# A nanobody against an ArsR family regulator

Target, an ArsR family transcriptional regulator from Chitinophagaceae: MLNKPSVPTEGNNAPLLQGEELQLRKAHYLLKALDHRLRIDMILFIHDKGSCTVTDIFISFRLVQAVASQHLAILRRANLVHTERQGKNIYYSLNYPRLNQMLHLIGGLS

Starting nanobody (VHH): QVQLVESGGGLVQAGGSLRLSCAASGSIPVVLQRGWYRQAPGKQRELVAAIILNSILRYADSVKGRFTLSRDNAKNTVYLQMNSLKPEDTAVYYCNVKARRTYWGQGTQVTVSS

This is the structural model for those sequences.
């Protein structure tokens, strides 16, 4: 399918360029989020639990809480996890529709 | 109802080879992990080999260099090629798919005699 130009030569096609740069930035965050062994293991851990807190994660992986939070933020920025507040705790769960999109994209690159 | 069907197990002499197959009876969406686990008598089930997120291959240290995981997506099938088999590889081998649900095969016995 034809895509809009991603880089103009000189002109001000700013609205289309801003849209394409946003798409590229989202793809960058997705690829970066998956390019780390610990984050892959965190995705699998969250899957096995169904949902879990940052405490469940940093205890299981023997991490400092701040490190676990940083990795979870990377996953959240890539829209790979959802958060839900229940009382004093924030629960993380996987975004399966987004993971499915990612799996199709990776399959297409091979 | 999707089922996983293993085949290829059996009895083999040490140093020999076997190839396990696991076919899915239908399509499974959003597969996070496909692979093989094994369980020897009196031991916990352990991961042998897996493909994660359709791209990352992982092997147990005890099988690296001897076992090779491969797949045929058109047939919804994964294969485990087991070379240079040792008596300690004796176990029931289980096909596993982690998707929104976790699917297990019935298990296939692999026995390696000395």

The site is mostly helical, drawing on target residues from Leu34 to Asp48 and from Leu94 to Gly107. It mixes hydrophobic side chains with His47 and the charged Arg37, Asp41 and Asp48. Numbering is sequential along each chain and follows no antibody scheme.

Every structure is computed, and each effect comes from comparing predicted interfaces, with nothing measured. Each variant is made from, and compared with, the parent sequence, meaning the best design so far.

## CDR1 beside Tyr96 and His47

For the V30F variant, predicted affinity relative to the parent sequence falls. Binder Val30 packs against target Tyr96 and Asn100, whereas the phenylalanine variant cannot be placed reliably. The ring may be too bulky here. Val30 stays.

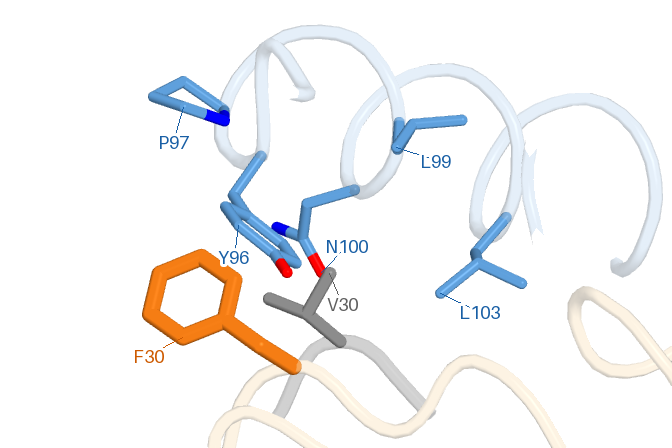
V30F near target Tyr96 and Asn100, with the old side chain gray, the new one orange and target residues blue. These views use one predicted model apiece and draw its polar contacts as dashes; only those that persist from model to model count as bonds in the text.

Replacement L32P sends predicted affinity sharply down. Binder Leu32 rests against target His47, and with proline the binding geometry is uncertain. Proline shortens the side chain and constrains the backbone, and either could matter. Leu32 stays.

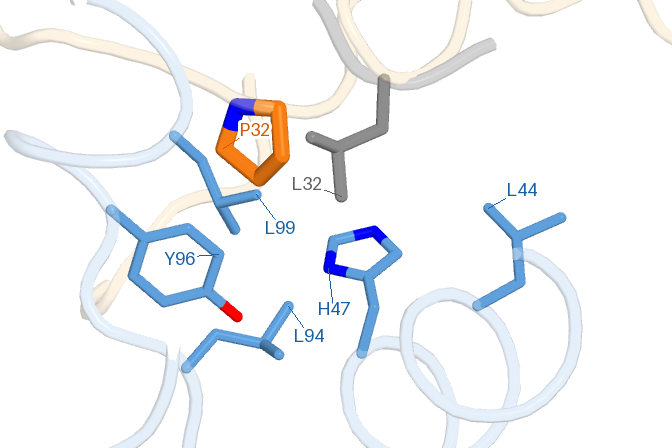
L32P near target Leu44, His47 and Leu99.

## CDR2 against the Leu103 helix

Binding is evaluated for L53N with N54L, a pair predicted to hurt it badly. In the parent sequence, Leu53 packs on target Met102 and Leu103, while Asn54 only grazes target Leu103, Ile106 and Gly107. The variant has no dependable pose. A polar amide probably suits position 53 poorly, though the two effects cannot be separated. Neither replacement is kept.

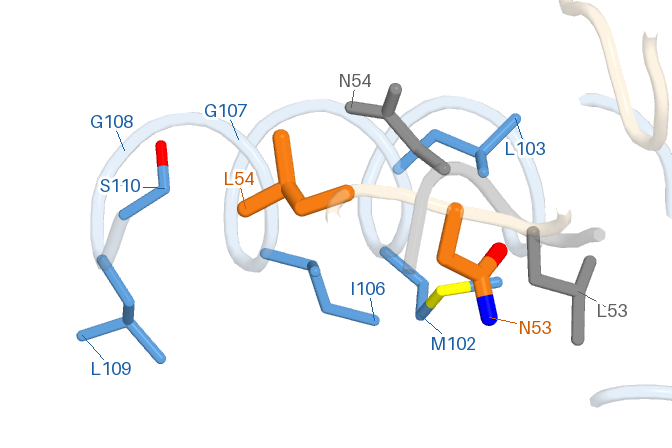
L53N and N54L laid onto the parent's pose, near target Met102, Leu103, Ile106 and Gly107.

For L53T, modelled affinity falls steeply. No clear arrangement succeeds leucine's packing on target Met102 and Leu103. Threonine is shorter and more polar, which suggests that this patch needs a longer hydrophobic side chain. Leu53 stays.

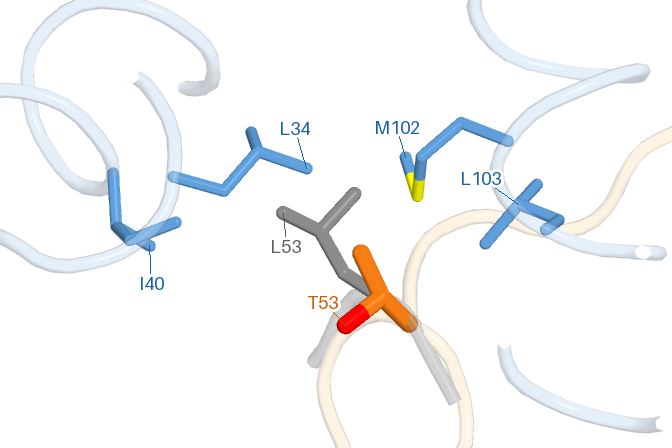
L53T laid onto the parent's pose, near target Leu34, Ile40, Met102 and Leu103.

The pair P29T and N54V registers a rise in predicted affinity. Binder position 29 makes no steady target contact before or after. Val54, however, packs on target Leu103, Ile106 and Gly107, which asparagine only brushed, while binder Ile56 loses its packing on target Ile40. A nonpolar side chain on a nonpolar patch is a plausible source of the gain, but an indirect effect of Thr29 is not excluded. Both replacements enter the parent sequence.

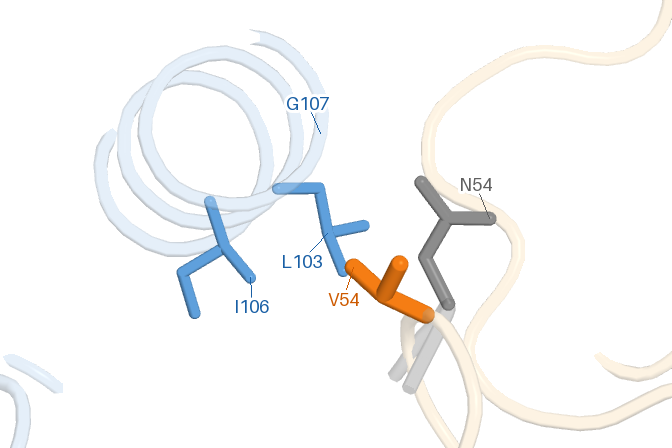
N54V beside target Leu103, Ile106 and Gly107.

## Contacts across the three loops

Evaluated together, L32G and A99D are predicted to hurt binding greatly. Both binder positions meet target His47, Leu32 by packing and Ala99 through a backbone hydrogen bond. The variant does not settle into a trustworthy pose. Glycine removes the packing side chain, and aspartate may be unwelcome near target Asp48. Both are dropped.

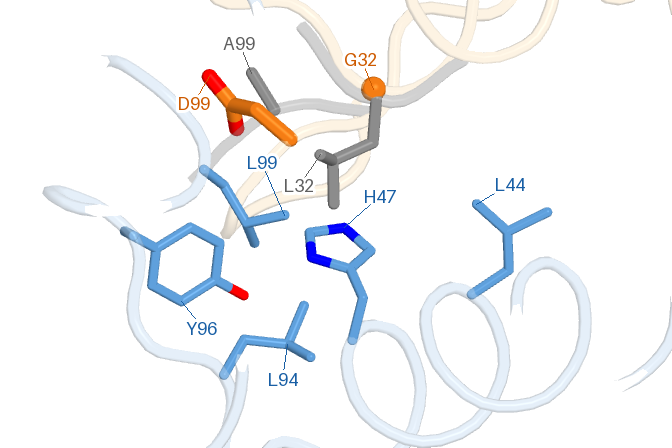
L32G and A99D laid onto the parent's pose, near target Leu44, His47 and Tyr96.

For L53K, expected affinity falls far below that of the parent sequence. Leucine's contact with target Met102 and Leu103 gives way to an uncertain complex. Lysine has length, but its charge would be costly to bury among hydrophobic residues. Leu53 stays.

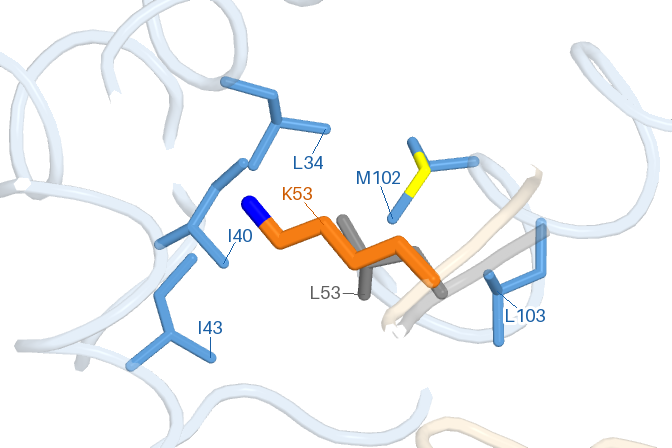
L53K laid onto the parent's pose, near target Ile40, Met102 and Leu103.

The combination of A99Y and R100F comes out strongly down in predicted affinity. In the parent's CDR3, Ala99 hydrogen-bonds through its backbone to target His47, and Arg100 packs on target Tyr96. The variant's placement is unresolved. Adjacent rings may crowd or reshape the loop, and neither is retained.

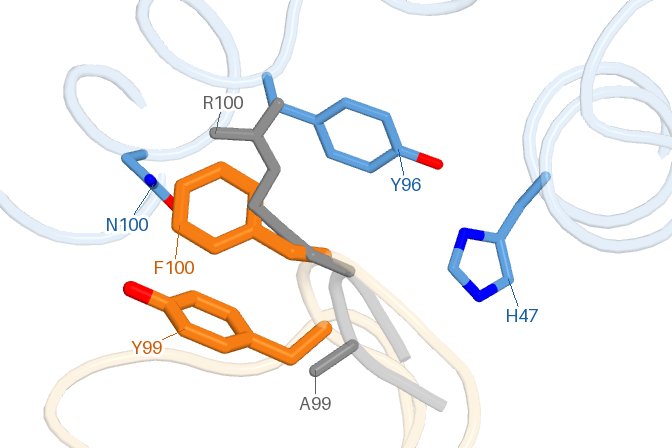
A99Y and R100F near target His47, Tyr96 and Asn100.

Binding is evaluated for V30F with R100W, which is predicted to weaken it severely. Binder Val30 and Arg100 both lean on target Tyr96, and with large aromatics in their places no convincing pose emerges. V30F was already unfavorable alone in the earlier parent, so tryptophan's share is unclear. The parent sequence stands.

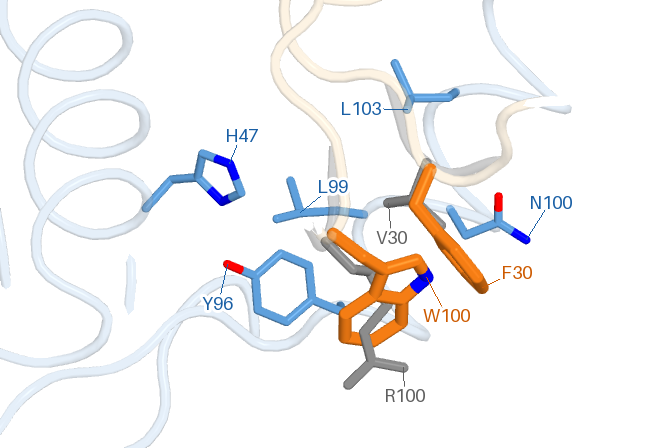
V30F and R100W near target His47, Tyr96 and Asn100.

For L53V, predicted affinity drops sharply, and the complex is poorly defined. Valine is nonpolar, but being shorter and branched next to the backbone, it may not match leucine's fit against target Met102 and Leu103. Hydrophobicity alone appears insufficient, and Leu53 stays.

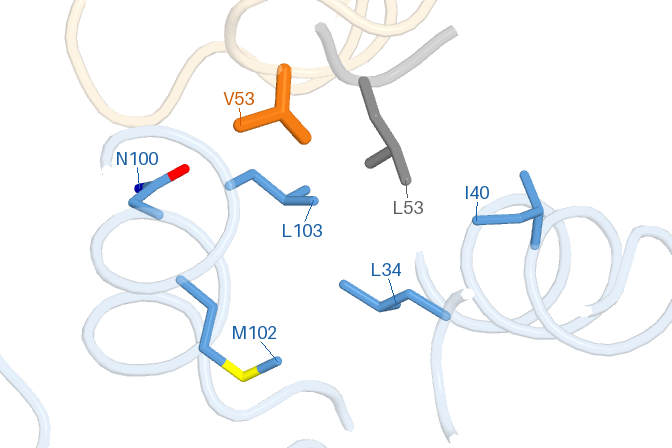
L53V near target Leu34, Ile40, Met102 and Leu103.

Replacement V30L moves computed affinity down. Leucine packs on the same target residues as valine, Tyr96 and Asn100, so the contacts do not explain the loss. Taken with V30F, it suggests a preference for a compact side chain. Val30 stays.

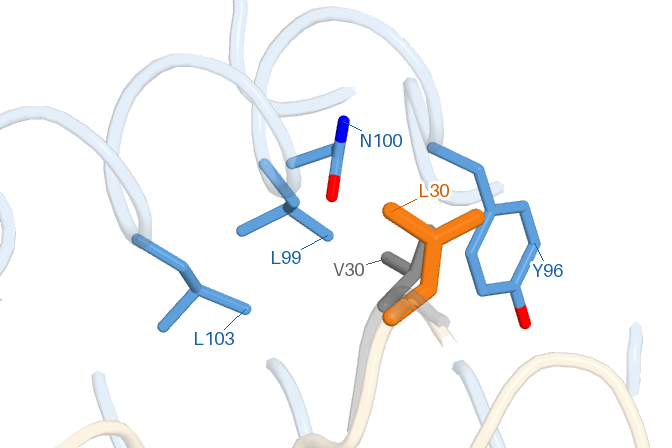
V30L near target Tyr96, Leu99 and Asn100.

When R58T and K98L are evaluated together, modelled binding suffers heavily. Binder Arg58 forms a salt bridge with target Asp41 and packs on target Arg37 despite their like charges. Binder Lys98 bridges to target Asp48 and packs on His47. The variant gives up both positive charges and lacks a reliable pose, consistent with a need for at least one of these bridges. It is set aside.

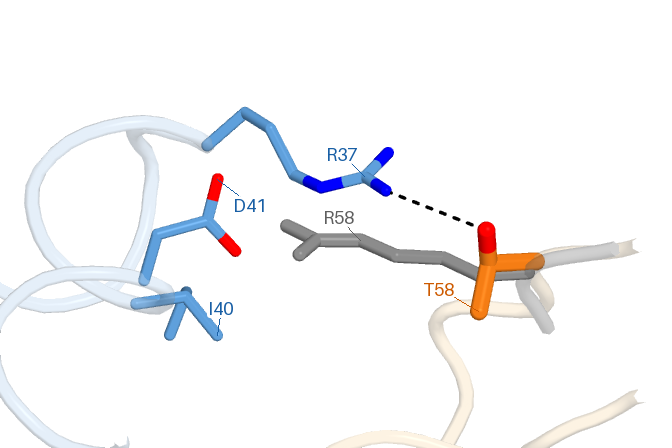
R58T near target Arg37, Ile40 and Asp41.

## CDR2 along the Ile40 helix

For the variant carrying I52V and L53F, predicted affinity rises. Binder Val52 keeps isoleucine's packing on target Leu44. Phe53 retains target Leu103, gives up Met102, and reaches Leu34, Ile40 and Ile43. The ring seems to fill a hydrophobic recess between the helices, although the smaller Val52 may also contribute, perhaps by making room. Both replacements join the parent sequence.

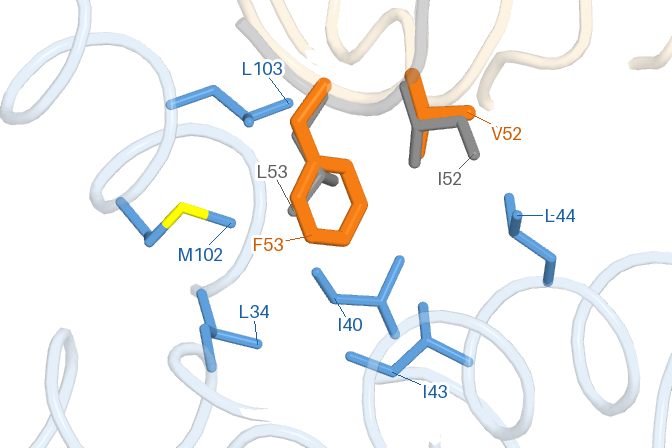
I52V and L53F among target Leu34, Ile40, Ile43, Leu44 and Leu103.

Replacement R58Q shows a large downturn in predicted affinity. Glutamine only just reaches target Asp41, with neither arginine's salt bridge nor its packing on target Arg37. The bridge probably outweighs any repulsion between the two arginines. Arg58 stays.

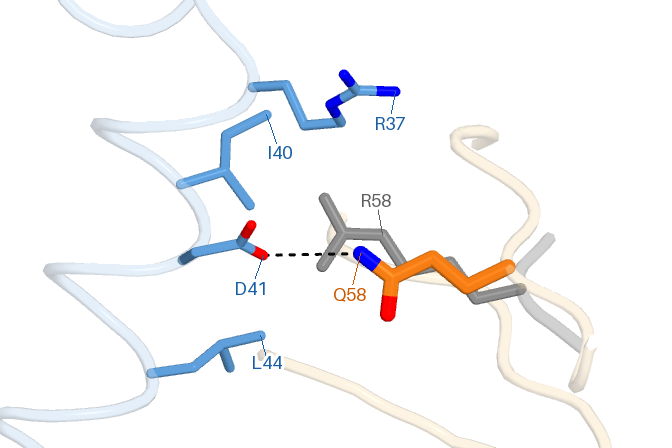
R58Q near target Arg37, Ile40 and Asp41.

Binding is evaluated for F53Q with R100Y, and the predicted harm is large. In the parent sequence, Phe53 sits among target Leu34, Ile40, Ile43 and Leu103, and Arg100 lies on target Tyr96. The variant's orientation is uncertain. Glutamine fits the pattern of polar residues faring poorly at position 53, but tyrosine's effect is not isolated. Both are discarded.

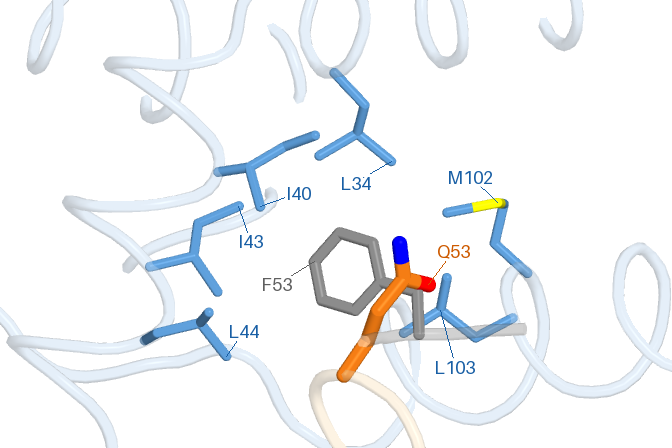
F53Q near target Leu34, Ile40, Ile43 and Leu103.

For F53Y, expected affinity falls steeply, and no secure pose remains. Tyrosine adds only a hydroxyl to the ring that packed on target Leu34, Ile40, Ile43 and Leu103. That group may find neither space nor a hydrogen-bond partner there. Phe53 stays.

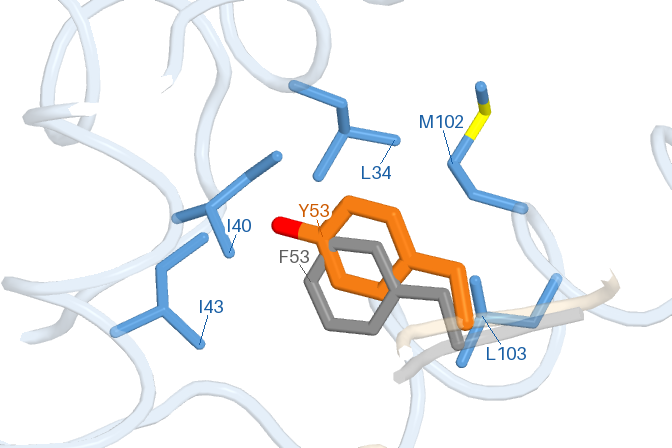
F53Y near target Leu34, Ile40, Ile43 and Leu103.

The pair I56G and R58A is marked far down in predicted affinity. Binder Ile56 makes only glancing contact with target Ile40, while Arg58 supplies the bridge to target Asp41. The variant cannot be positioned with confidence. Given R58Q, losing arginine could suffice, though glycine may also loosen the loop. Neither is carried forward.

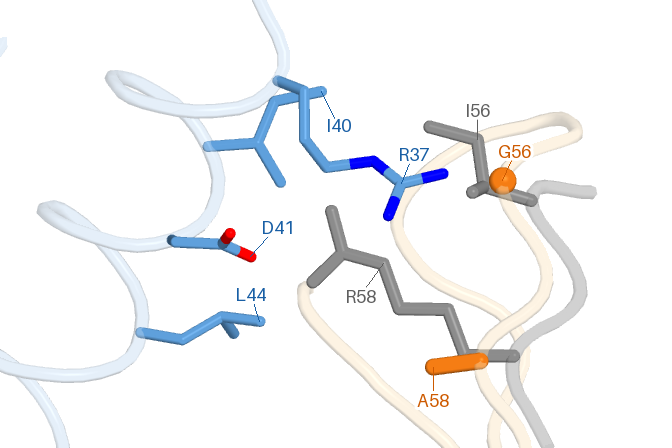
I56G and R58A near target Arg37, Ile40 and Asp41.

Evaluation of F53I with R58Y predicts much weaker binding, with no well-defined complex. Isoleucine lacks the broad ring that spanned target Leu34, Ile40, Ile43 and Leu103, and tyrosine cannot form a salt bridge with target Asp41. Either could account for the loss. The parent sequence is unchanged.

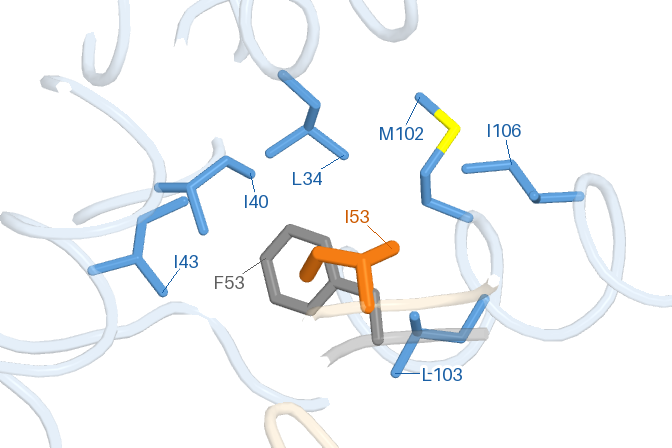
F53I near target Leu34, Ile40, Ile43 and Leu103.

## CDR3 beside Tyr96

For R100E, predicted affinity relative to the parent sequence rises greatly. Binder Arg100 packed on target Tyr96, whereas Glu100 only skims target His47 and Tyr96. Binder Arg58 also stops packing on target Arg37 but keeps its bridge to Asp41. These contacts do not explain the gain. The charge reversal may alter local electrostatics or the loop's shape, but Glu100 forms no salt bridge with the target. The replacement is kept.

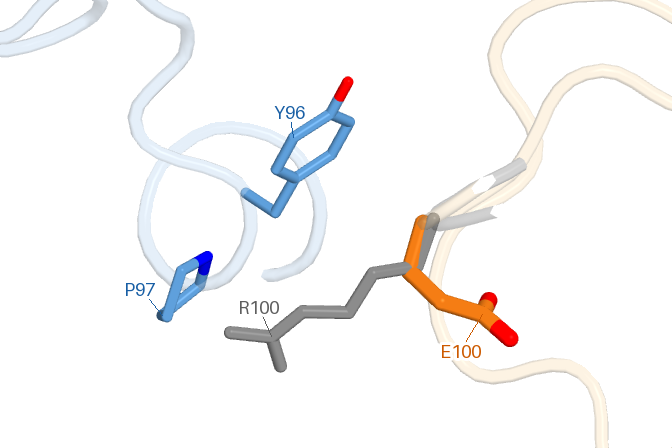
R100E beside target Tyr96 and Pro97.

## The overall interface

The best design carries P29T, I52V, L53F, N54V and R100E. It is predicted to bind far better than the starting nanobody, with a confidently modelled interface.

Final sequence: QVQLVESGGGLVQAGGSLRLSCAASGSITVVLQRGWYRQAPGKQRELVAAIVFVSILRYADSVKGRFTLSRDNAKNTVYLQMNSLKPEDTAVYYCNVKAERTYWGQGTQVTVSS

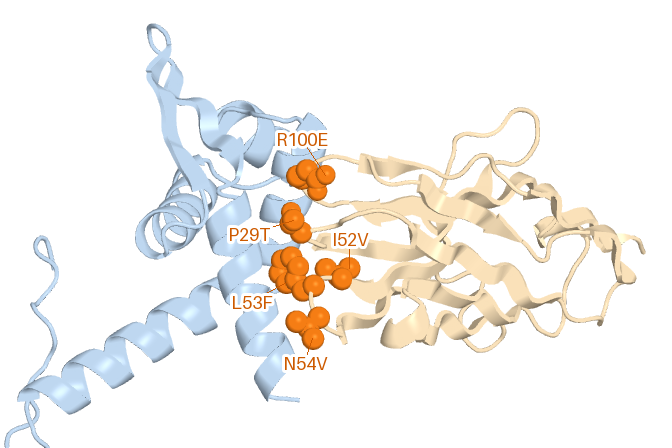
The whole final complex, with the target pale blue, the binder pale orange and side chains that differ from the start as orange spheres.

## What this target wants from a binder

The predictions favor a hydrophobic CDR2. Phenylalanine at binder position 53 spans target Leu34, Ile40, Ile43 and Leu103, flanked by Val52 on target Leu44 and Val54 on target Leu103, Ile106 and Gly107. Each of these arrived as part of a pair, so individual credit remains inferred. Leucine is tolerated at 53, but smaller, polar or charged residues, and even tyrosine, are disfavored.

The models also favor a long, positive side chain at binder position 58 to pair with target Asp41. Binder Lys98 pairs similarly with target Asp48, though it was never changed alone. In the final complex, target His47 receives packing from binder Leu32 and Lys98, and hydrogen bonds from the Ala99 backbone and Thr102. Binder Leu32 also packs on target Leu99.

Near target Tyr96, the predictions favor compact valine at binder position 30 and glutamate over arginine at 100. They argue against enlarging position 30, putting proline at 32 or neutralizing 58. Aromatics at binder positions 99 and 100 appear only in unfavorable pairs, so the case against them is less direct.